The surface this binder covers on RecX, a regulatory protein from Flavobacteriales, is made of several helices and the loops beside them. It is rich in lysine and arginine, with aromatic and other nonpolar side chains scattered among the positive charges. The binder is a helical miniprotein of 86 residues.

The target sequence: MSGIQPLDMKVVSKLMRYCAYRERSKKEVIQKLQSLGVSFSDPYLDYLTNNNYLNFSRYAHAFALGKFRINKWGKQKIKQALHLNGVDHDLINTAVSSINDEDYTITLNSLAKNKLKDIKGKNEFEIRSKASRYLISKGYEPELIKQALDGLLKD

The starting binder: MSEEERRRRIRERYERVIRKLKKISDGLSFEEDELFDEVANHVEKGELREEEDRRAAIRAVRRFLRTTKNPRIRRILEEILEILEE

Co-folded model of the target and the binder:
């Protein structure tokens, strides 16, 4: 039984243009297809992938590096956002692992140092609590936050 | 203007905006951090190659300006707005 429908090449052309503009997540392409009245996304996703218009690893890496370098996001926030964009767990982990460990530590320490300049508190516990809450919201790991604050508040 | 020169100008605008964004990405409040993320998203995704992204970035910068009281952040956002509006 032939259950395979030919691709609508007018739809394909629109999708190719959509993907050429910038990297697209699987979720974005499915939503674009829905806006074009297409409910059977898999053949279009396969076509775009086979022709290198779509690459979720490339999407995930670009996303992770940009959010880290520009927004100063920690890995937990990057992972959460990639997951919400429909990226598979294995690709998320690979993309986040590409962030250089030394750069990550330097950025976290810089954020912590700068945040401590703005925090008012009666004691070290209150100061640590406020700084930690901010750094967690940026997506940094609690153990790394503790290490950074221990280093900055030591004396 | 040649297409090559147009691409170069767009790339230079993008890089100028990114450099300014990096100057204010530290030390933001919770609310400012969310507004920063909105601006950065519109700038970063397409590197300002499309007019739609440039206009969205302008709107996001103006929202940020309406919220922040920090004079240094405001000055840098105004500089970003000028670059985006070139």

All the structures and binding effects here, however believable, come from computation and have not been measured. Each mutant is built on and compared with the parent, meaning the best design up to that point.

The first mutant has three replacements: K to I at position 22, E to D at 47 and R to E at 63. Bearing these, the binder is predicted to bind more strongly, and it becomes the parent. In helix 1, the binder's K22 only grazes the target's R69, I70 and K72, whereas I22 rests against I70. Trading a positive charge in basic surroundings for a nonpolar contact is a plausible gain. But the binder's D47 also begins to brush the target's Y21, and although position 63 makes no lasting contact, the credit cannot be divided.

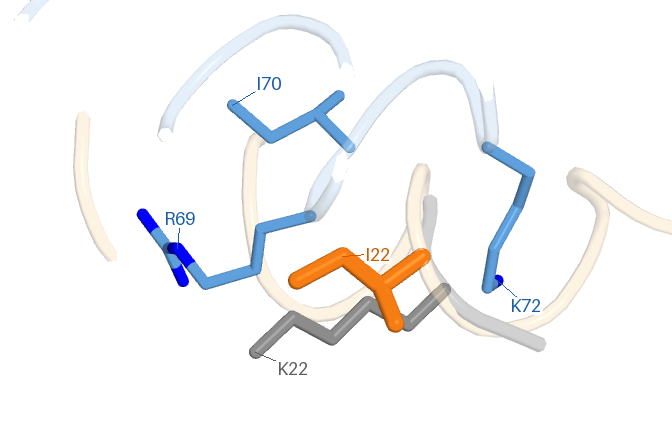
K to I at binder position 22 beside target R69, I70 and K72, with the old side chain gray, the new one orange and the target's residues blue. The close-ups each come from a single predicted structure, whose polar contacts are dashed; the text goes by what most predictions agree on, which may be fewer bonds.

Next come E to A at position 44 and E to I at 50. Versus the parent, this mutant is probably the weaker binder. The binder's E44, in helix 2, lightly touches the target's R22, G66, K67 and I70, and alanine reaches only R22. Loop position 50 has no stable contact either way. Lost reach may matter, as may the removal of negative charge opposite a basic surface.

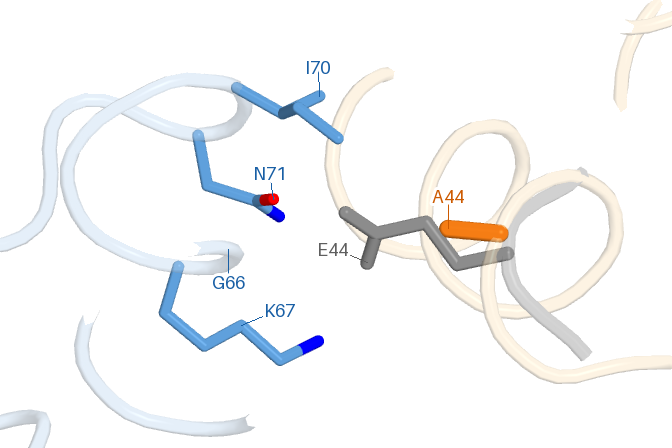
E to A at binder position 44, with target G66, K67, I70 and N71.

Following D to F at position 33, predicted affinity falls sharply. The binder's D33, in helix 2, forms a salt bridge with the target's K138. Phenylalanine lies against W73, S137 and K138 but cannot pair with the charge, and the binder's S25 and L28 lose their hydrogen bonds to the target's K72 and K115. The added nonpolar contact seems a poor trade for these polar links.

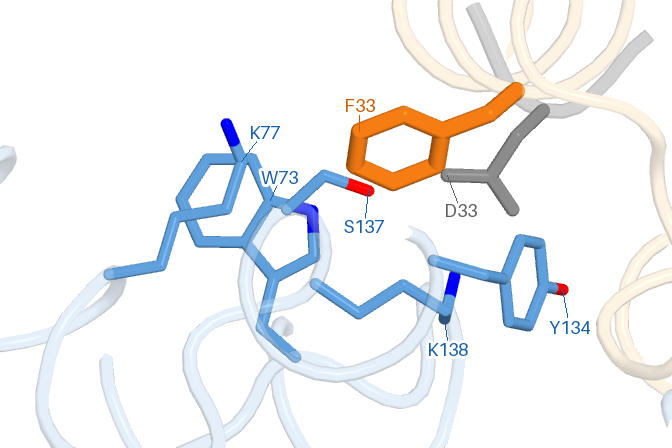
D to F at binder position 33, with target W73, K77, Y134, S137 and K138.

For I to V at position 22, the computed effect on binding is unfavorable. Both side chains sit against the target's I70, so the contacts alone don't explain the drop. Valine is one carbon smaller and may fill the space less well.

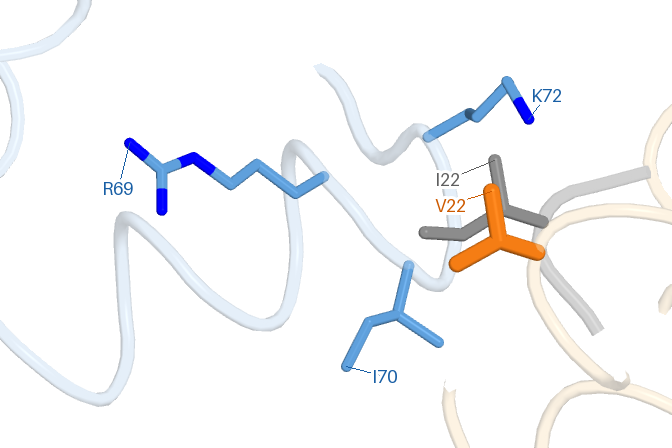
I to V at binder position 22, with target R69, I70 and K72.

Probably, S to H at position 25, E to A at 44 and K to Y at 45 together leave the binder holding the target less tightly. In the loop after helix 1, the binder's S25 hydrogen bonds to the target's K72 and the backbone of I70. Histidine instead leans on K72 and bonds to K138 and the backbone of N71. The binder's Y45 adds contact with the target's R22, G66 and K67, while A44 again loses reach. New contacts evidently don't guarantee a gain, though no one replacement can be blamed.

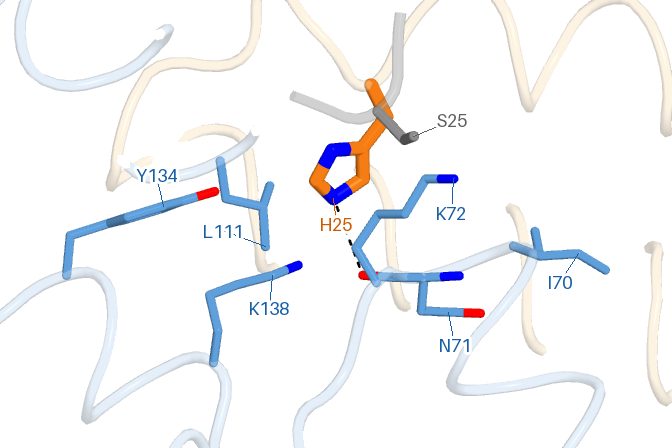
S to H at binder position 25, with target I70, N71, K72, L111, Y134 and K138.

With D to L at position 37 in place, the binder appears to fall far short of the parent in the predictions, and it has no reliable bound pose. The binder's D37, in helix 2, hydrogen bonds to the target's N71 and W73, lies against W73 and forms a salt bridge with K77. Leucine has a similar shape but no polar atoms in its side chain, which suggests that the polar network is what counts.

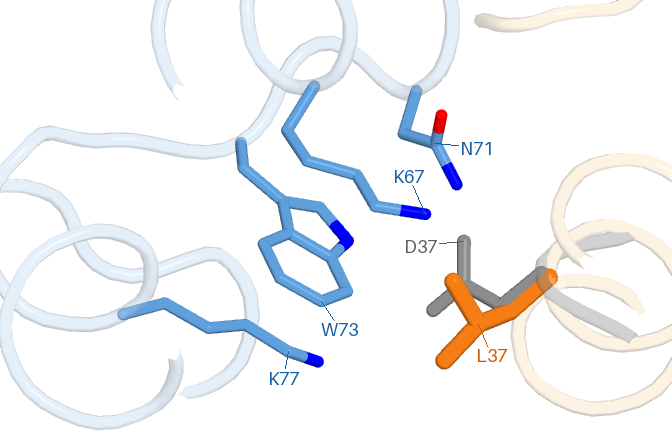
D to L at binder position 37, laid onto the parent's pose, with target K67, N71, W73 and K77.

Bearing F to D at position 36 and D to W at 37, the binder is expected to bind far less strongly. Its position on the target becomes uncertain. In the parent, F36 covers the target's I70 and N71 while D37 supplies the polar bonds. The mutant reverses this, putting a charge by a nonpolar side chain and a bulky ring in a polar spot. Either could be costly.

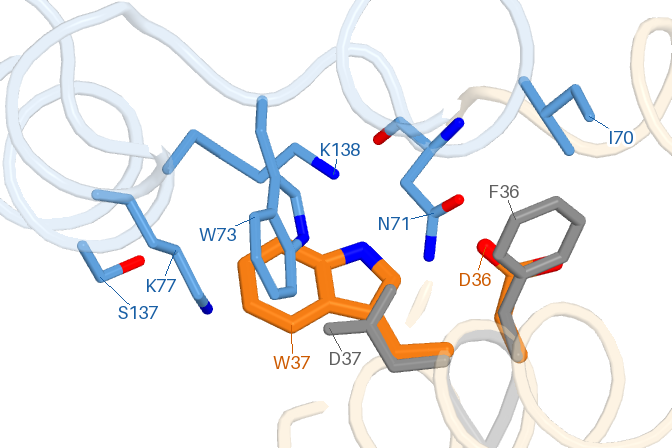
F to D at binder position 36 and D to W at 37, laid onto the parent's pose, with target I70, N71, W73, K77, S137 and K138.

Another mutant combines I to L at position 18, I to Q at 22 and S to K at 25. Versus the parent it is probably much the weaker binder, and no dependable pose emerges. All three original residues meet the target's I70, the isoleucines through their side chains and the serine by bonding to its backbone. The replacements alter that fit and bring a positive charge near the target's K72, but their effects can't be separated.

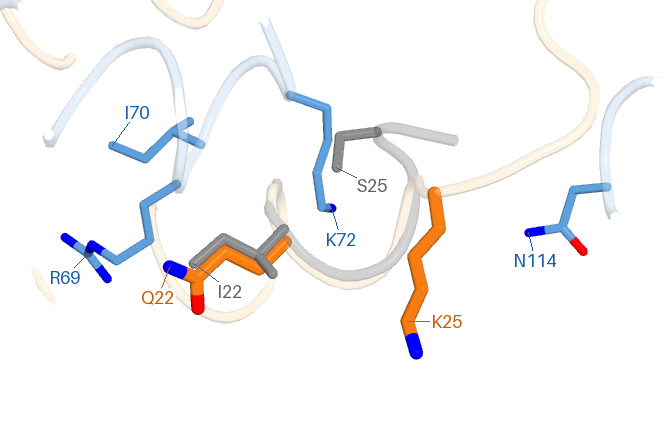
S to K at binder position 25 and I to Q at 22, laid onto the parent's pose, with target R69, I70, K72 and N114.

Modelled affinity decreases following F to H at position 36. Where phenylalanine presses against the target's I70 and N71, the smaller, more polar histidine only skims them. The binder's S25 also loses its hydrogen bonds to the target's I70 and K72. New bonds from the binder's N41 and K45 apparently don't compensate for the looser cover over I70.

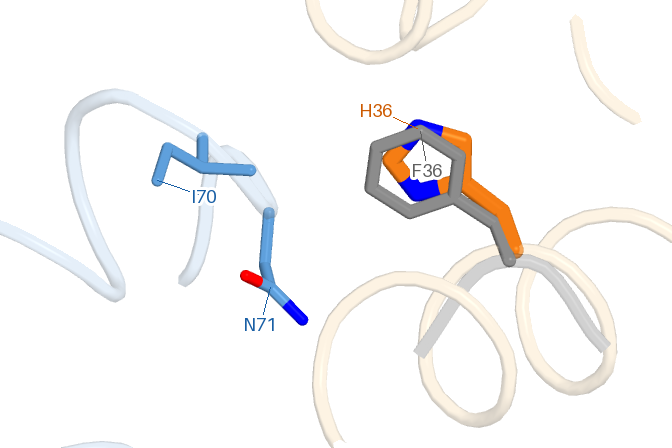
F to H at binder position 36, with target I70 and N71.

The predicted effect of L to E at position 28 is strongly unfavorable, and the binder cannot be placed with confidence. The parent's L28 makes a backbone hydrogen bond to the target's K115. Glutamate could make the same bond, so that contact doesn't account for the result. Perhaps the leucine side chain holds this loop in a useful shape.

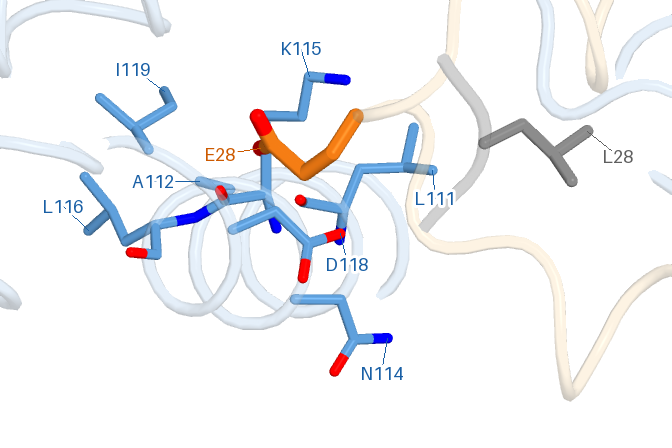
L to E at binder position 28, laid onto the parent's pose, with target L111, A112, N114, K115, L116, D118 and I119.

Probably, I to L at position 18 with D to E at 37 leaves the binder attached far less tightly. No convincing pose is found, although both replacements are conservative. Glutamate keeps the charge but may be too long for the site formed by the target's N71, W73 and K77. Leucine branches differently from isoleucine and may suit the target's I70 less well. Neither is tried alone.

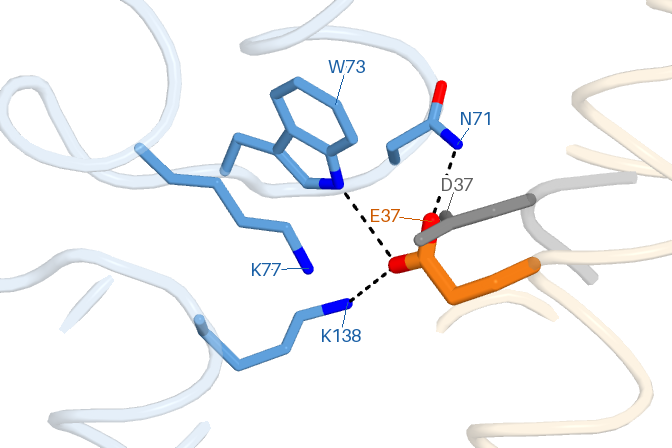
D to E at binder position 37, with target N71, W73, K77 and K138.

With N to S at position 41, the modelled binder appears to underperform the parent. Neither residue makes a consistent contact from this spot in helix 2, so there is no direct explanation. Elsewhere, the binder's D47 gains a salt bridge with the target's R22 and its L28 loses the bond to K115, hinting at a shift in how it sits.

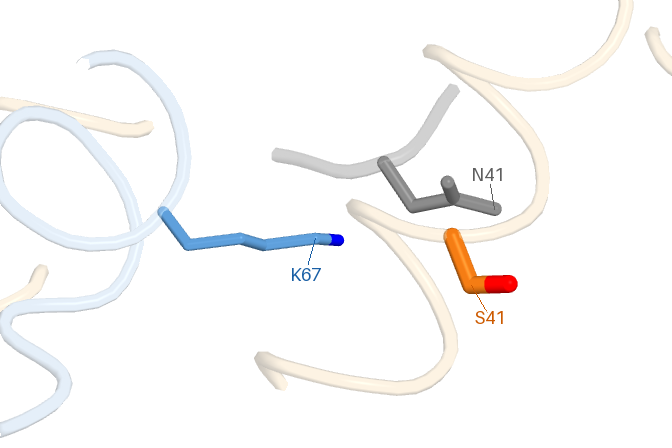
N to S at binder position 41, with target K67.

Bearing E to Q at position 44, the binder is computed to bind more strongly, and this mutant takes over as parent. Glutamate only brushes the target, whereas glutamine settles against its I70 and hydrogen bonds to its N71. The binder's N41 now bonds to the target's K67 and N71 too, although S25 loses its bond to I70 and F36 its contact with N71. A neutral amide keeps the reach that alanine lacks, can donate a hydrogen bond, and is probably easier than a charge to bury beside I70.

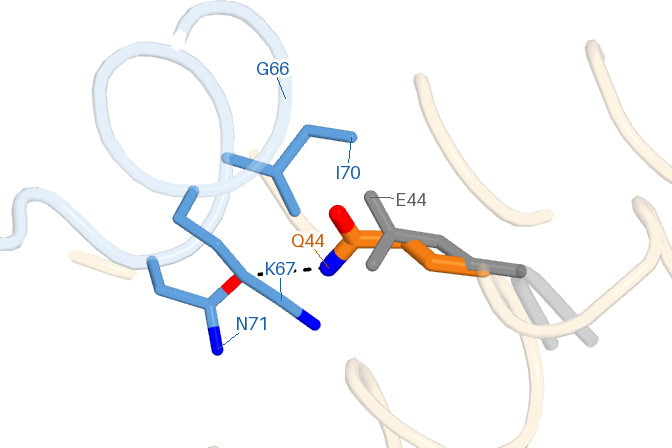
E to Q at binder position 44, with target G66, K67, I70 and N71.

Versus this parent, a mutant with I to A at position 10 and F to E at 30 is probably the stronger binder, and both replacements are carried forward. At the start of helix 2, the binder's F30 lies on the target's Y134 and S137, and E30 keeps only Y134. The binder's A10 just reaches the target's Y21, its E3 gains a salt bridge with R17 and its D26 meets L111, while its D37 gives up the bridge to K77. Extra negative charge may suit the surface, or the smaller alanine may let helix 1 settle closer.

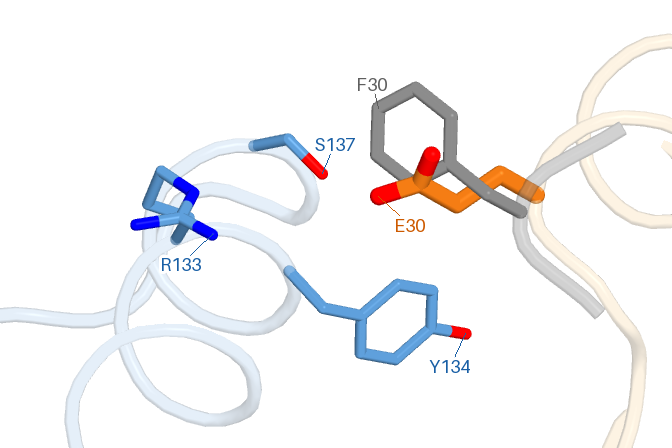
F to E at binder position 30, with target R133, Y134 and S137.

Following A to L at position 40 and D to V at 47, expected affinity drops steeply and the pose becomes unreliable. The binder's A40 sits just within reach of the target's I70 and N71, where leucine may not have room. Its D47 rests on the target's Y21, and valine removes a charge from that loop. Either replacement could be responsible.

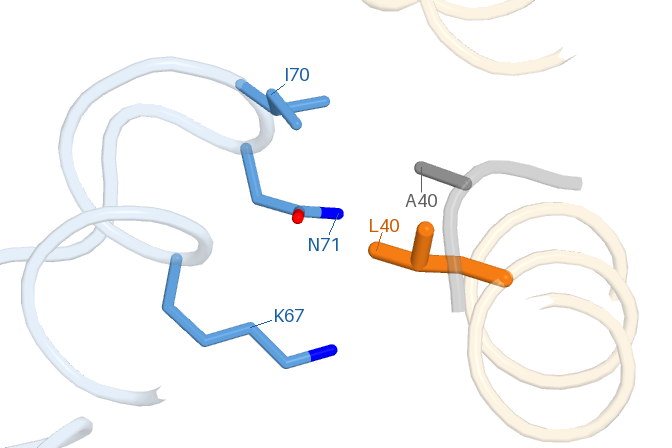
A to L at binder position 40, with target K67, I70 and N71.

For I to Y at position 22 with F to M at 36, the predicted effect is strongly unfavorable. Both original residues lie against the target's I70. Tyrosine contacts the target's R69 instead, and methionine only grazes I70. The binder's D26 and L28 also lose contacts with the target's S110, L111 and K115. Loosening the hold on I70 may unsettle the neighboring loop.

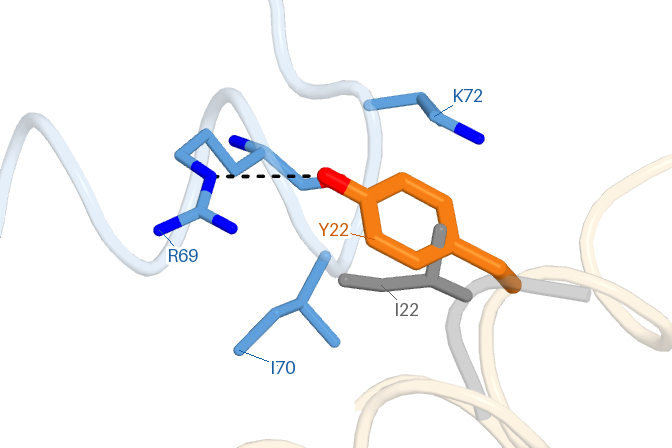
I to Y at binder position 22, with target R69, I70 and K72.

Probably, R to I at position 7 and Y to R at 14 leave binding about as tight as before, so the parent stays. In helix 1, the binder's I7 meets the target's R17 and A20, where arginine has no lasting contact. Position 14 trades a faint touch on the target's I70 for contact with Y21. The binder's K45 loses a backbone bond to the target's R24, and gains and losses may simply cancel.

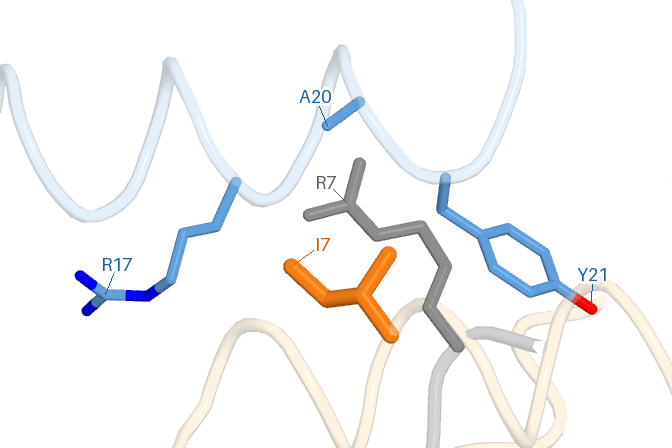
R to I at binder position 7, with target R17, A20 and Y21.

With S to G at position 25, K to H at 45 and R to Y at 49, the binder appears to roughly match the parent in predicted binding, and the parent is kept. Glycine has less contact with the target's K72. Histidine keeps the backbone bond to the target's R22 but not the one to R24. Tyrosine still lies on the target's Y21 and removes a positive charge near R17, but the binder's R7 now approaches R17, perhaps cancelling that relief.

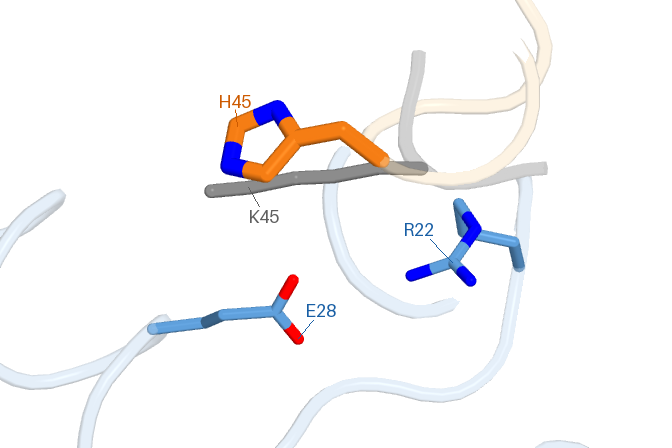
K to H at binder position 45, with target R22 and E28.

The best design overall carries I to A at position 10, K to I at 22, F to E at 30, E to Q at 44, E to D at 47 and R to E at 63. It is predicted to bind far better than the starting design, with a confidently modelled interface.

Its sequence: MSEEERRRRARERYERVIRKLIKISDGLSEEEDELFDEVANHVQKGDLREEEDRRAAIRAVREFLRTTKNPRIRRILEEILEILEE

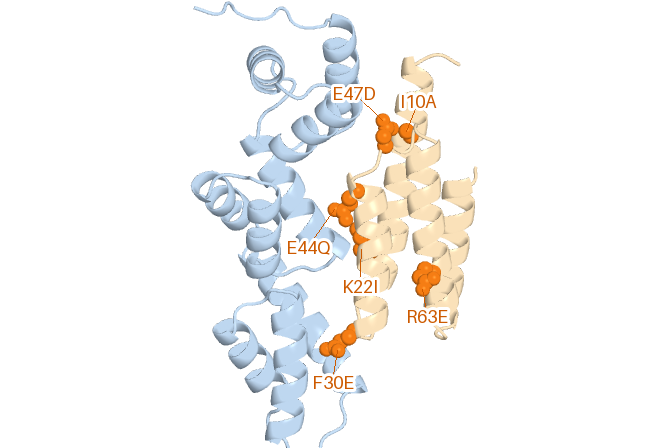
The whole final complex, with the target pale blue, the binder pale orange and the side chains that differ from the start as orange spheres.

The predictions favor a binder that surrounds the target's I70 with well-fitting nonpolar side chains: isoleucine at 18 and 22 and phenylalanine at 36. Valine at 22 and histidine at 36 each do worse alone. Beside this patch they favor neutral amides, with glutamine at 44 bonding to the target's N71 and asparagine at 41 bonding to K67 and N71. They also favor aspartate at 37, for the target's N71 and W73, and at 33, for its K138. In the loop after helix 1, the binder's D26 bonds to the target's S110 and N114, and leucine is preferred to glutamate at 28.

The clearest things to avoid are nonpolar replacements for the aspartates at 33 and 37, and adding negative charge just because the target is basic, since glutamate loses out at both 28 and 44. Bulk at 40 is suspect, though it is tried only in combination. Binder positions 7, 14, 45 and 49, toward the target's R17, Y21 and R22, look more forgiving, but the replacements tried there bring no predicted gain.